Side-chain changes in a minibinder against a lipocalin-like protein

The target is a lipocalin-like domain-containing protein from a Marinimicrobia bacterium, possibly one domain of it: MRVVNGNWLMVACMLIFWNCVGPEDPIDGLLDDLPAVVNTVDAFTFNLKGNNYSFEEEYTLSMKPDSNSVLTTSLIVTNWSGNDTSRIFMMNSGDTTYSWFQITGNLTYSSIDSLTADAKYYPTKLLFEGIGFSGIMQFSLFKK

The starting binder has 63 residues: GISPKKLEKLYQQMYQIMYNQRQILDIIKDQKDDDDDDDDYEELIQILFENQQKAVDYFLKQL

Structure prediction before any mutation:
């Protein structure tokens, strides 16, 4: 029941507030180099504001896709000012990379993929490799 | 029952996500004014909306 208690009201207020005003700009450096991750059975998101940030982060996905799943993948990079290539590797249960992204500038990518019985293409882990990453990055993977 | 330390971390994470959402939305709106392809714009907006819903749902489960 979505309208049962104060938690739902708080969610609605946050959504309304964000659409009207948005957050204040952060104090310099407050959000720098601190990835925010959501990792659930139906969603993975990675959000980063980088300031010449070099890092390597591996995440085991909580989602368990199967041959009936539909995956939505997106990668958005804005305010890019790096000089080196950063990468994202999508790996299956055999730790084999079957898809990857190279970040060399601002980009907007999205895709919707219906899975098949071929489990080589089922995401199990993601590896984020930042090499002096500067800018704003949002990676999303949703499973239906 | 959530501890103050865990709540502070959740606030920081939500702030980062919402900040990223705002910056990306502003860029997409600027691109729409220069681009006639409404299908790409609508897809990106739907992705941003889903990101926000998934983040909010996640954080509410932590409270």
């Amino acid at each position: 029941m979505r309208v049962v208690n104060g938690n739902w009201l708080m969610v609605a207020c946050m959504l309304i507030f964000w659409n009207c005003v948005g957050p204040e700009d952060p104090i310099d450096g407050l959000l720098d180099d601190l990835p925010a991750v959501v990792n659930t059975v139906d969603a993975f998101t990675f959000n980063l504001k980088g300031n010449n940030y070099s890092f390597e982060e591996e995440y085991t996905l909580s989602m368990k896709p199967d041959s009936n799943s539909v995956l939505t993948t997106s990668l958005i990079v804005t305010n890019w000012s790096g000089n080196d290539t950063s990468r994202i590797f999508m790996m299956n249960s055999g730790d084999t990379t079957y898809s990857w992204f190279q970040i060399t500038g601002n980009l907007t990518y999205s895709s919707i993929d219906s899975l098949t019985a071929d489990a080589k293409y089922y995401p199990t882990k993601l590896l984020f490799e930042g090499i002096g990453f500067s800018g704003i990055m949002q990676f999303s993977l949703f499973k239906k | 029952g959530i501890s103050p330390k865990k709540l502070e971390k959740l606030y920081q994470q939500m702030y980062q996500i919402m900040y990223n959402q705002r910056q990306i939305l502003d860029i997409i709106k600027d691109q729409k004014d220069d681009d006639d392809d409404d299908d790409d714009y609508e897809e990106l907006i739907q992705i941003l909306f889903e990101n926000q819903q998934k983040a909010v749902d996640y954080f509410l489960k932590q409270l």

The site combines a helical stretch of the target (V11, L15, W18), a loop (P23 to L31) and strands that include A36, N47, I76 and I136 to F142. The binder meets it with two helices joined by an aspartate-rich loop. All structures and binding effects described here are computed, and however plausible, none has been measured. Each mutant is compared with the template, the best design so far. Residues are the binder's unless marked as the target's.

1. Y58→F leaves predicted binding essentially unchanged. Both rings lie against target V38 and T40 from helix 2, which suggests that the tyrosine hydroxyl adds little. Elsewhere, Y19 gains contact with target I136, while R22 loses its hydrogen bond and salt bridge to the target loop. The starting design remains the template.

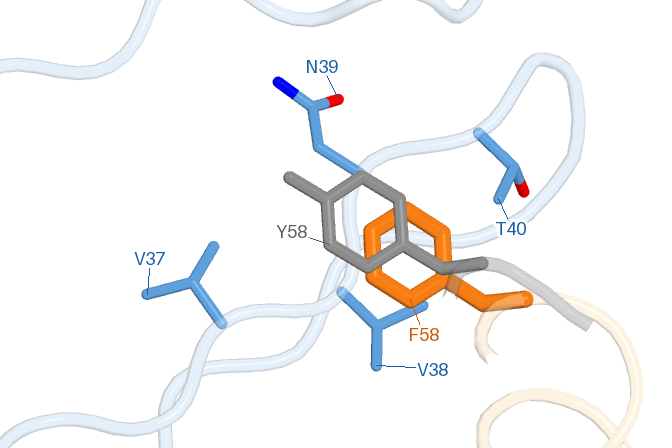
Y58→F beside target V38 and T40, with the old side chain in gray, the new one in orange and target residues in blue. The close-ups each come from a single predicted structure, whose polar contacts are dashed; only those that persist from model to model count as bonds in the text.

2. N20→G + Q52→T scores far below the template. N20, in helix 1, rests on target I136 and hydrogen-bonds to the backbone of target M137, while Q52, in helix 2, touches target L15. Glycine removes the first side chain and threonine shortens the second. The mutant cannot be placed reliably on the target, and this pair does not show which change is responsible.

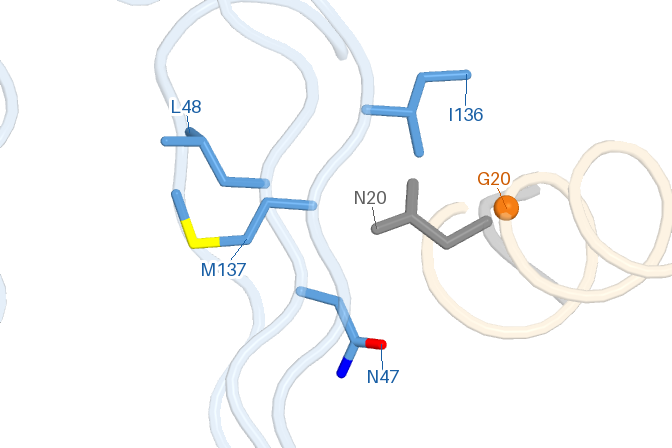
N20→G near target N47, L48, I136 and M137.

3. With I47→M + E50→Y, predicted binding is reduced. In the template, these helix 2 residues contact target S74 and F142, respectively. A flexible methionine or a bulky tyrosine may fit the strand surface less well, but the mutant's position is too uncertain to tell.

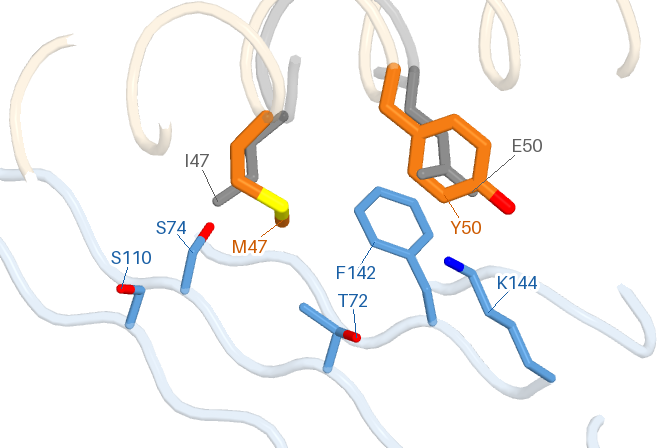
I47→M + E50→Y near target S74, S110 and F142.

4. Q16→Y + N51→Q underperforms by a wide margin in silico. Q16 sits against target L31 and A36, and N51 hydrogen-bonds to target S140 while touching target F142. Both replacements are larger, so crowding or a displaced amide could be the cause. No dependable binding mode emerges.

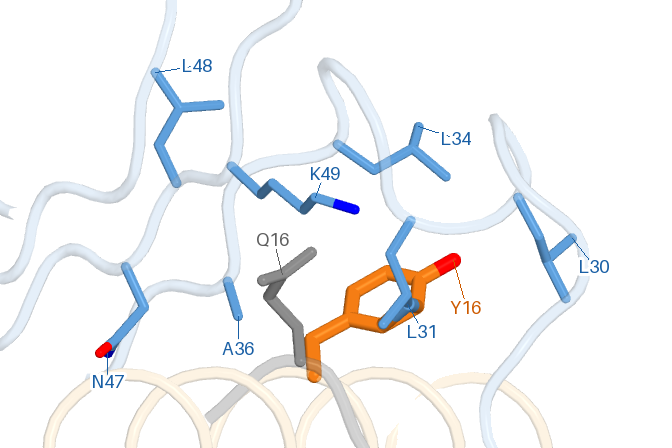
Q16→Y near target L31, A36 and N47.

5. For K54→F + Y58→L, predicted binding is sharply reduced. K54 forms a salt bridge with target D42 and lies along target A43 and F142. Phenylalanine cannot keep that charge pair, and leucine removes the ring that covers target V38 and T40. Either loss could matter, and the modelled arrangement is too doubtful to separate them.

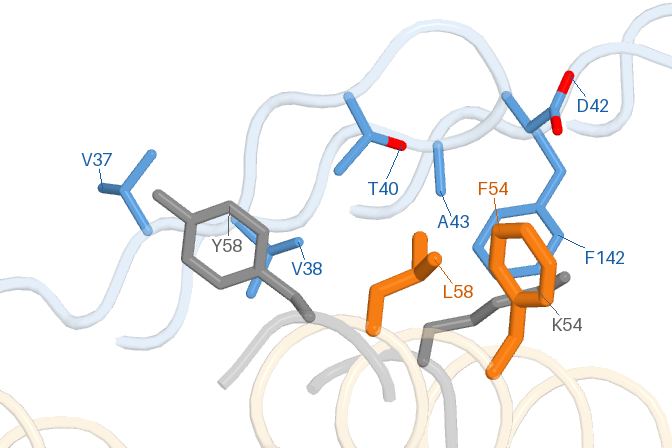
K54→F + Y58→L near target V38, T40, D42 and F142.

6. Q16→E + Y19→K falls far below the template. The original helix 1 residues both touch target L31, and Y19 also reaches target P26 and K49. Two charges may be poorly suited to this partly nonpolar patch, especially with the aromatic ring gone. The mutant has no well-defined placement against which to check this.

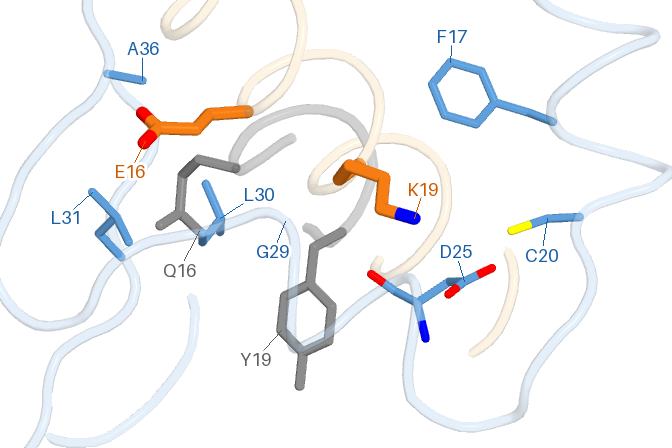
Q16→E + Y19→K near target D25, L30, L31 and A36.

7. N20→G alone scores far below the template, again without a reliable complex. This change is therefore sufficient for a loss like that of mutant 2, and the effect of Q52→T stays unknown. Glycine can neither cover target I136 nor offer an amide to the backbone of target M137, and it also tends to destabilize helices.

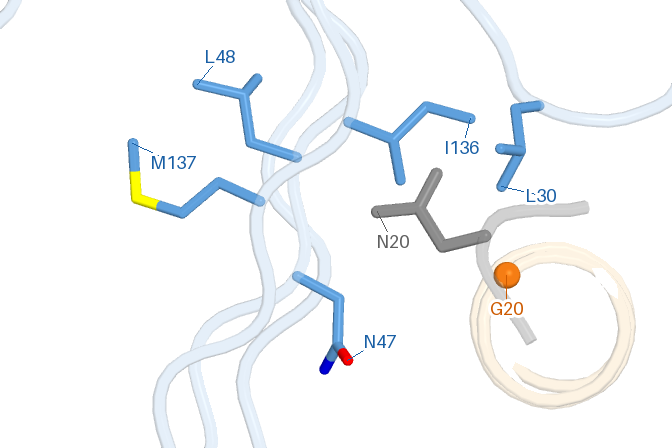
N20→G near target N47, I136 and M137.

8. With Q21→N, predicted binding is greatly improved. The amide, now one methylene closer to helix 1, keeps its hydrogen bond to target Q138 and adds contact with target W18. Next to it, N20 gains packing and a hydrogen bond with target N47, and Y19 reaches target I136. R22 loses its salt bridge to target D25, and Q23 leaves target I136. The shorter side chain may let the helix settle more snugly against the strands. This mutant becomes the template.

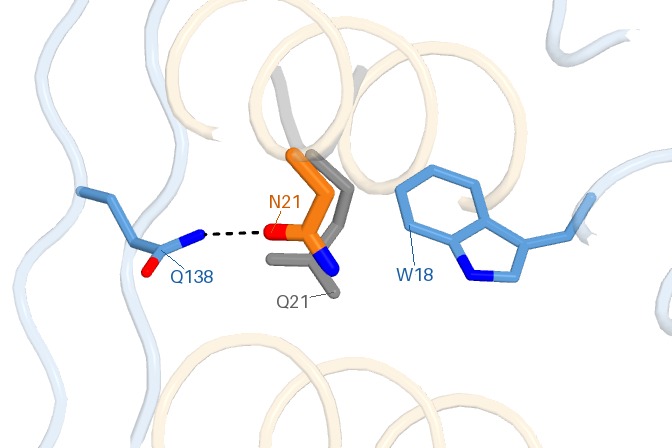
Q21→N beside target W18 and Q138.

9. M18→G + Y58→F underperforms the new template heavily in silico and yields no trustworthy placement. M18 nestles among target M14, W18 and P23, while Y58 touches target V38. Since Y58→F was neutral in the starting design, the loss of methionine's nonpolar bulk is the likelier cause, although M18→G is not tested alone.

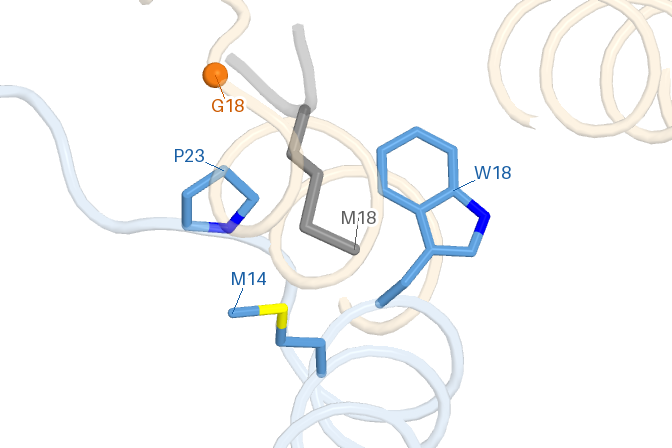
M18→G, overlaid on the template's pose, with target M14, W18 and P23.

10. Q16→M scores far below the template. Methionine keeps glutamine's contacts with target L31, A36 and N47 and adds target K49. Elsewhere, Q23 and I27 gain contacts, while Y19 loses target I136 and L60 loses target W8. These shifts do not readily explain so large a drop, though the position may prefer a polar tip to a nonpolar one.

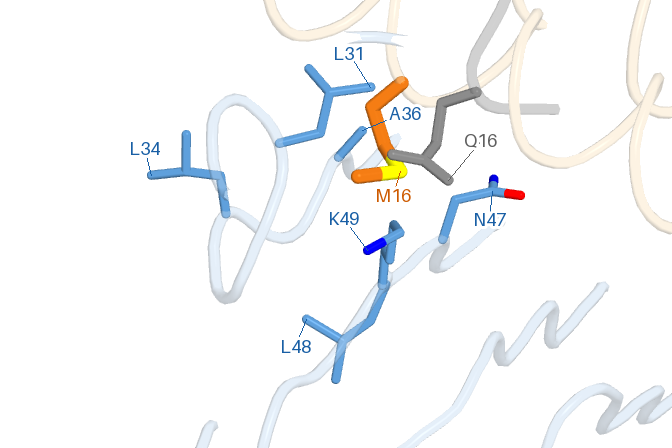
Q16→M among target L31, A36, N47 and K49.

11. I17→T + L44→F outperforms the template in silico. In helix 2, L44 contacts target I76 and T108, and the broader phenylalanine extends that footprint to target Y109 and S110. In helix 1, the smaller threonine only grazes target A36 and N47, where isoleucine was packed. K54 also loses contact with target F142. Better coverage of the strands by the ring is a plausible explanation, but neither change is isolated. Both join N21 in the template.

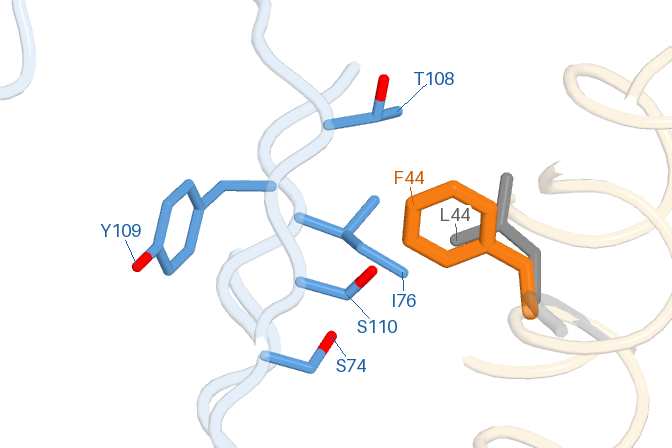
L44→F against target I76, T108, Y109 and S110.

12. K54→E reduces predicted binding. Glutamate still touches target A43 and picks up target F142, and I27 gains contact with target T78, but the salt bridge to target D42 is gone. Placing one carboxylate near another probably outweighs the added packing. A preference for positive charge here also fits mutant 5.

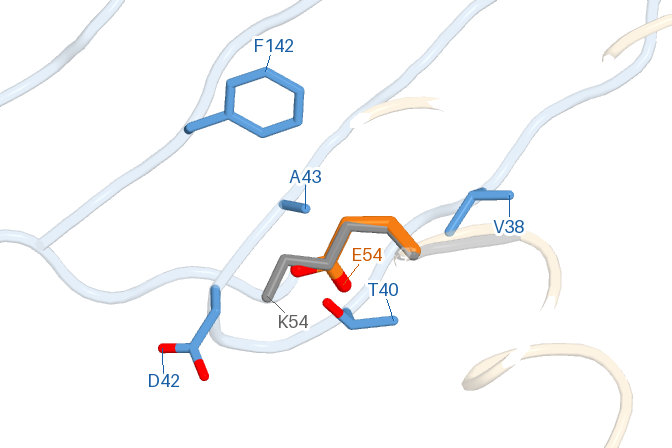
K54→E near target D42, A43 and F142.

13. N20→G + D30→E scores far below the template, and its position on the target is unresolved. N20 now hydrogen-bonds to target N47 and the backbones of target L48 and M137, and it packs against target N47 and I136. D30, in helix 1, has no persistent target contact. In light of mutant 7, removing the N20 side chain is probably enough to explain the result.

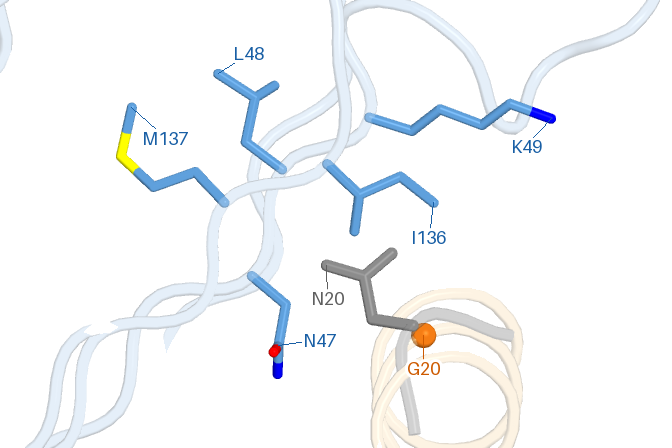
N20→G near target N47, L48, I136 and M137.

14. Predicted binding is strongly reduced by Q16→N. Glutamine spans target L31, A36, N47 and L48. Of these, asparagine keeps only target A36, and it hydrogen-bonds to the backbone of target L34 instead. Among other shifts, Y19 loses target I136 and N51 loses its hydrogen bond to target Q138. Together with the earlier Q16 mutants, this suggests that the position needs both glutamine's reach and its neutral amide.

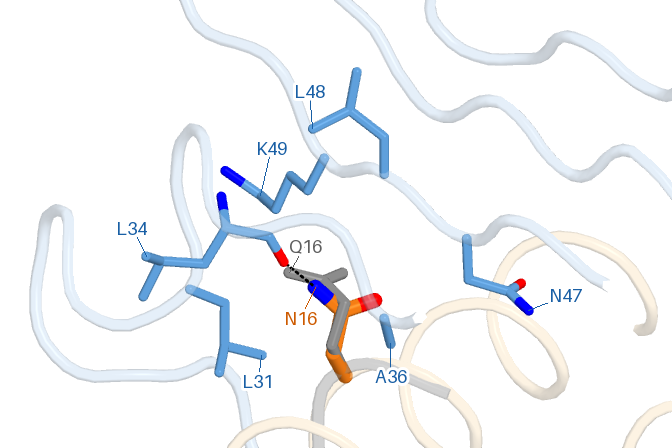
Q16→N near target L31, L34, A36 and N47.

15. I27→N + D36→G scores about level with the template. I27, late in helix 1, only brushes target T78, whereas asparagine rests against it, and Q23 regains target I136. Position 36 lies in the connecting loop and makes no lasting target contact as either residue. Neither change is carried forward.

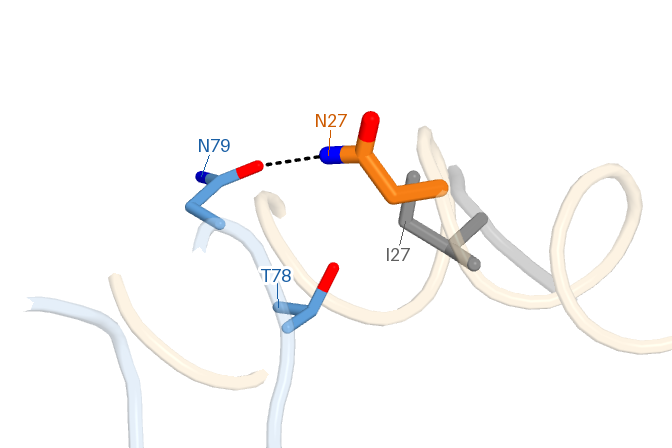
I27→N beside target T78 and N79.

16. D26→K + I27→N underperforms markedly in silico, with no reliable placement. In the template, D26 of helix 1 has no stable target contact and I27 is only marginally engaged with target T78. The charge reversal might affect the helix or longer-range electrostatics, but the contacts do not account for the loss.

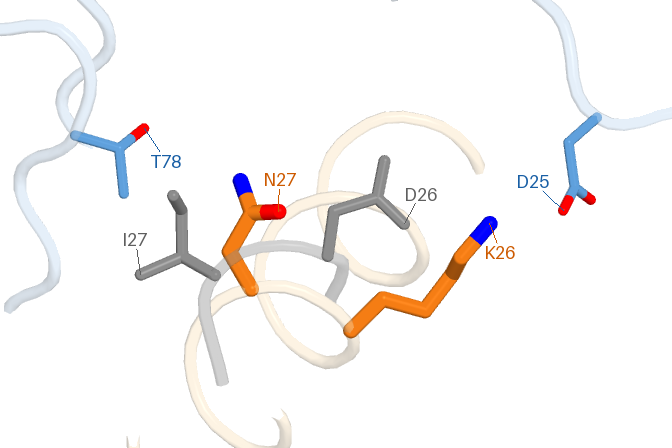
D26→K + I27→N with target D25 and T78.

17. I27→N on its own scores far below the template and also gives an uncertain complex. D26→K is thus not needed to explain mutant 16. The faint contact with target T78 seems too small to matter this much, so isoleucine may instead support the binder's own helices. Why the same change is tolerated alongside D36→G is unexplained.

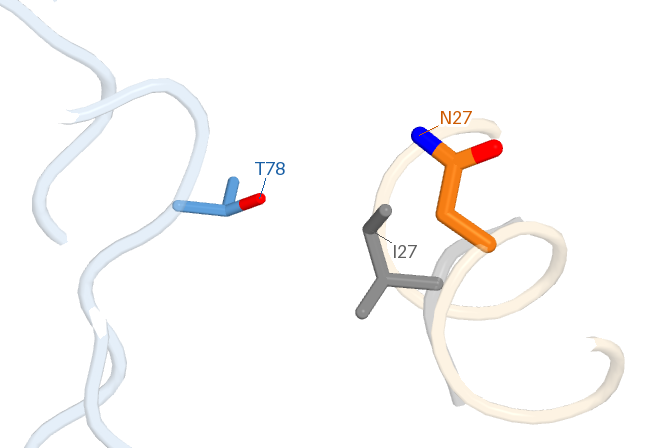
I27→N, overlaid on the template's pose, with target T78.

18. Under Y15→D + I27→N, predicted binding is greatly reduced. Y15, in helix 1, contacts target W18, P23, P26, L30 and L31 and hydrogen-bonds to the backbone of target E24. Aspartate barely reaches target W18 and L31, and N20 loses its hydrogen bond to target N47. New hydrogen bonds from N27 to target T78 and N79 do not compensate. A small charged residue seems a poor match for this nonpolar pocket, but I27→N alone also causes a large drop, so the blame cannot be assigned.

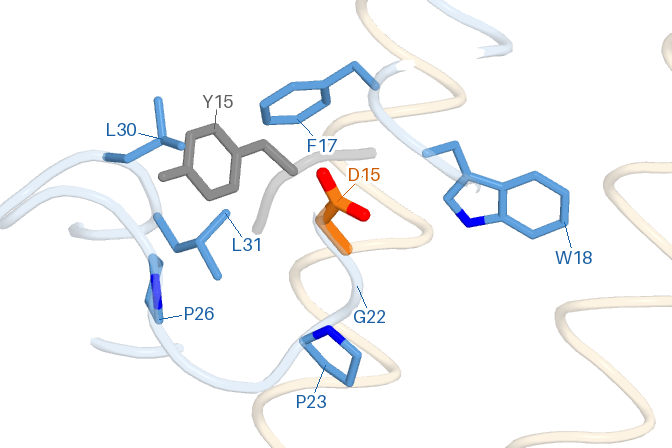
Y15→D near target W18, P23, P26, L30 and L31.

19. I27→N + F59→Y scores far below the template and cannot be positioned with confidence. F59, in helix 2, lies against target V11 and M14, a nonpolar surface that may not welcome a hydroxyl. Because the edge residue I27 is again replaced, the effect of F59→Y itself remains open.

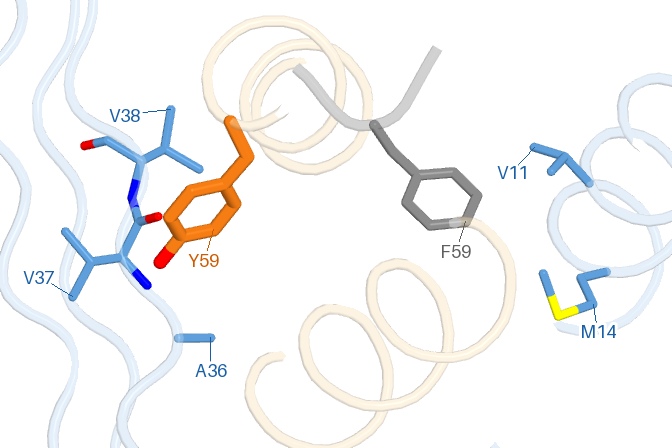
F59→Y, overlaid on the template's pose, with target V11, M14 and V38.

The best design is mutant 11, which carries I17→T + Q21→N + L44→F. It scores far above the starting binder, and its interface is predicted with confidence: GISPKKLEKLYQQMYQTMYNNRQILDIIKDQKDDDDDDDDYEEFIQILFENQQKAVDYFLKQL

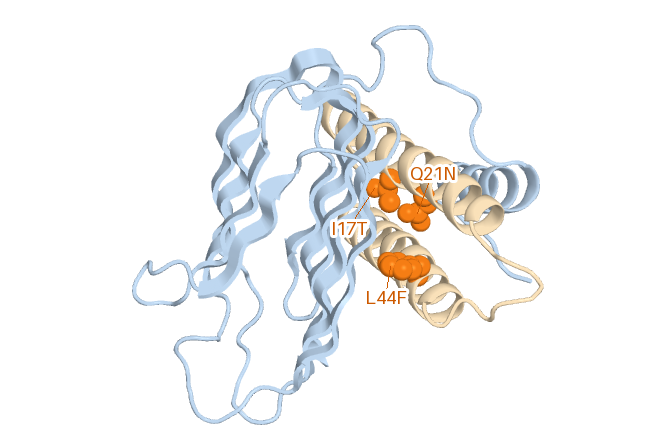
The final complex, with the target in pale blue, the binder in pale orange and the side chains that differ from the start as orange spheres.

The predictions favor a binder with neutral amides of particular lengths at the center of the interface. Glutamine suits position 16, spanning target L31 to L48. Asparagine suits position 20, where it bonds to target N47 and nearby backbone, and position 21, where it bonds to target Q138. N51 extends this network to target S140, though it is never changed alone.

Around that center, the models favor aromatic and nonpolar side chains: Y15, M18 and Y19 against the target's helix and loop, F44 on the strands (together with T17), and F59 against target V11 and M14. The evidence for these comes from contacts and paired changes. Position 54 favors a positive charge facing target D42, while position 58 accepts either tyrosine or phenylalanine.

The predictions argue against glycine at position 20, a shorter or nonpolar residue at 16, an acid at 54 and, in nearly every setting tried, asparagine at 27. Added contacts do not by themselves improve predicted binding, and a residue that hardly meets the target is not necessarily free to change.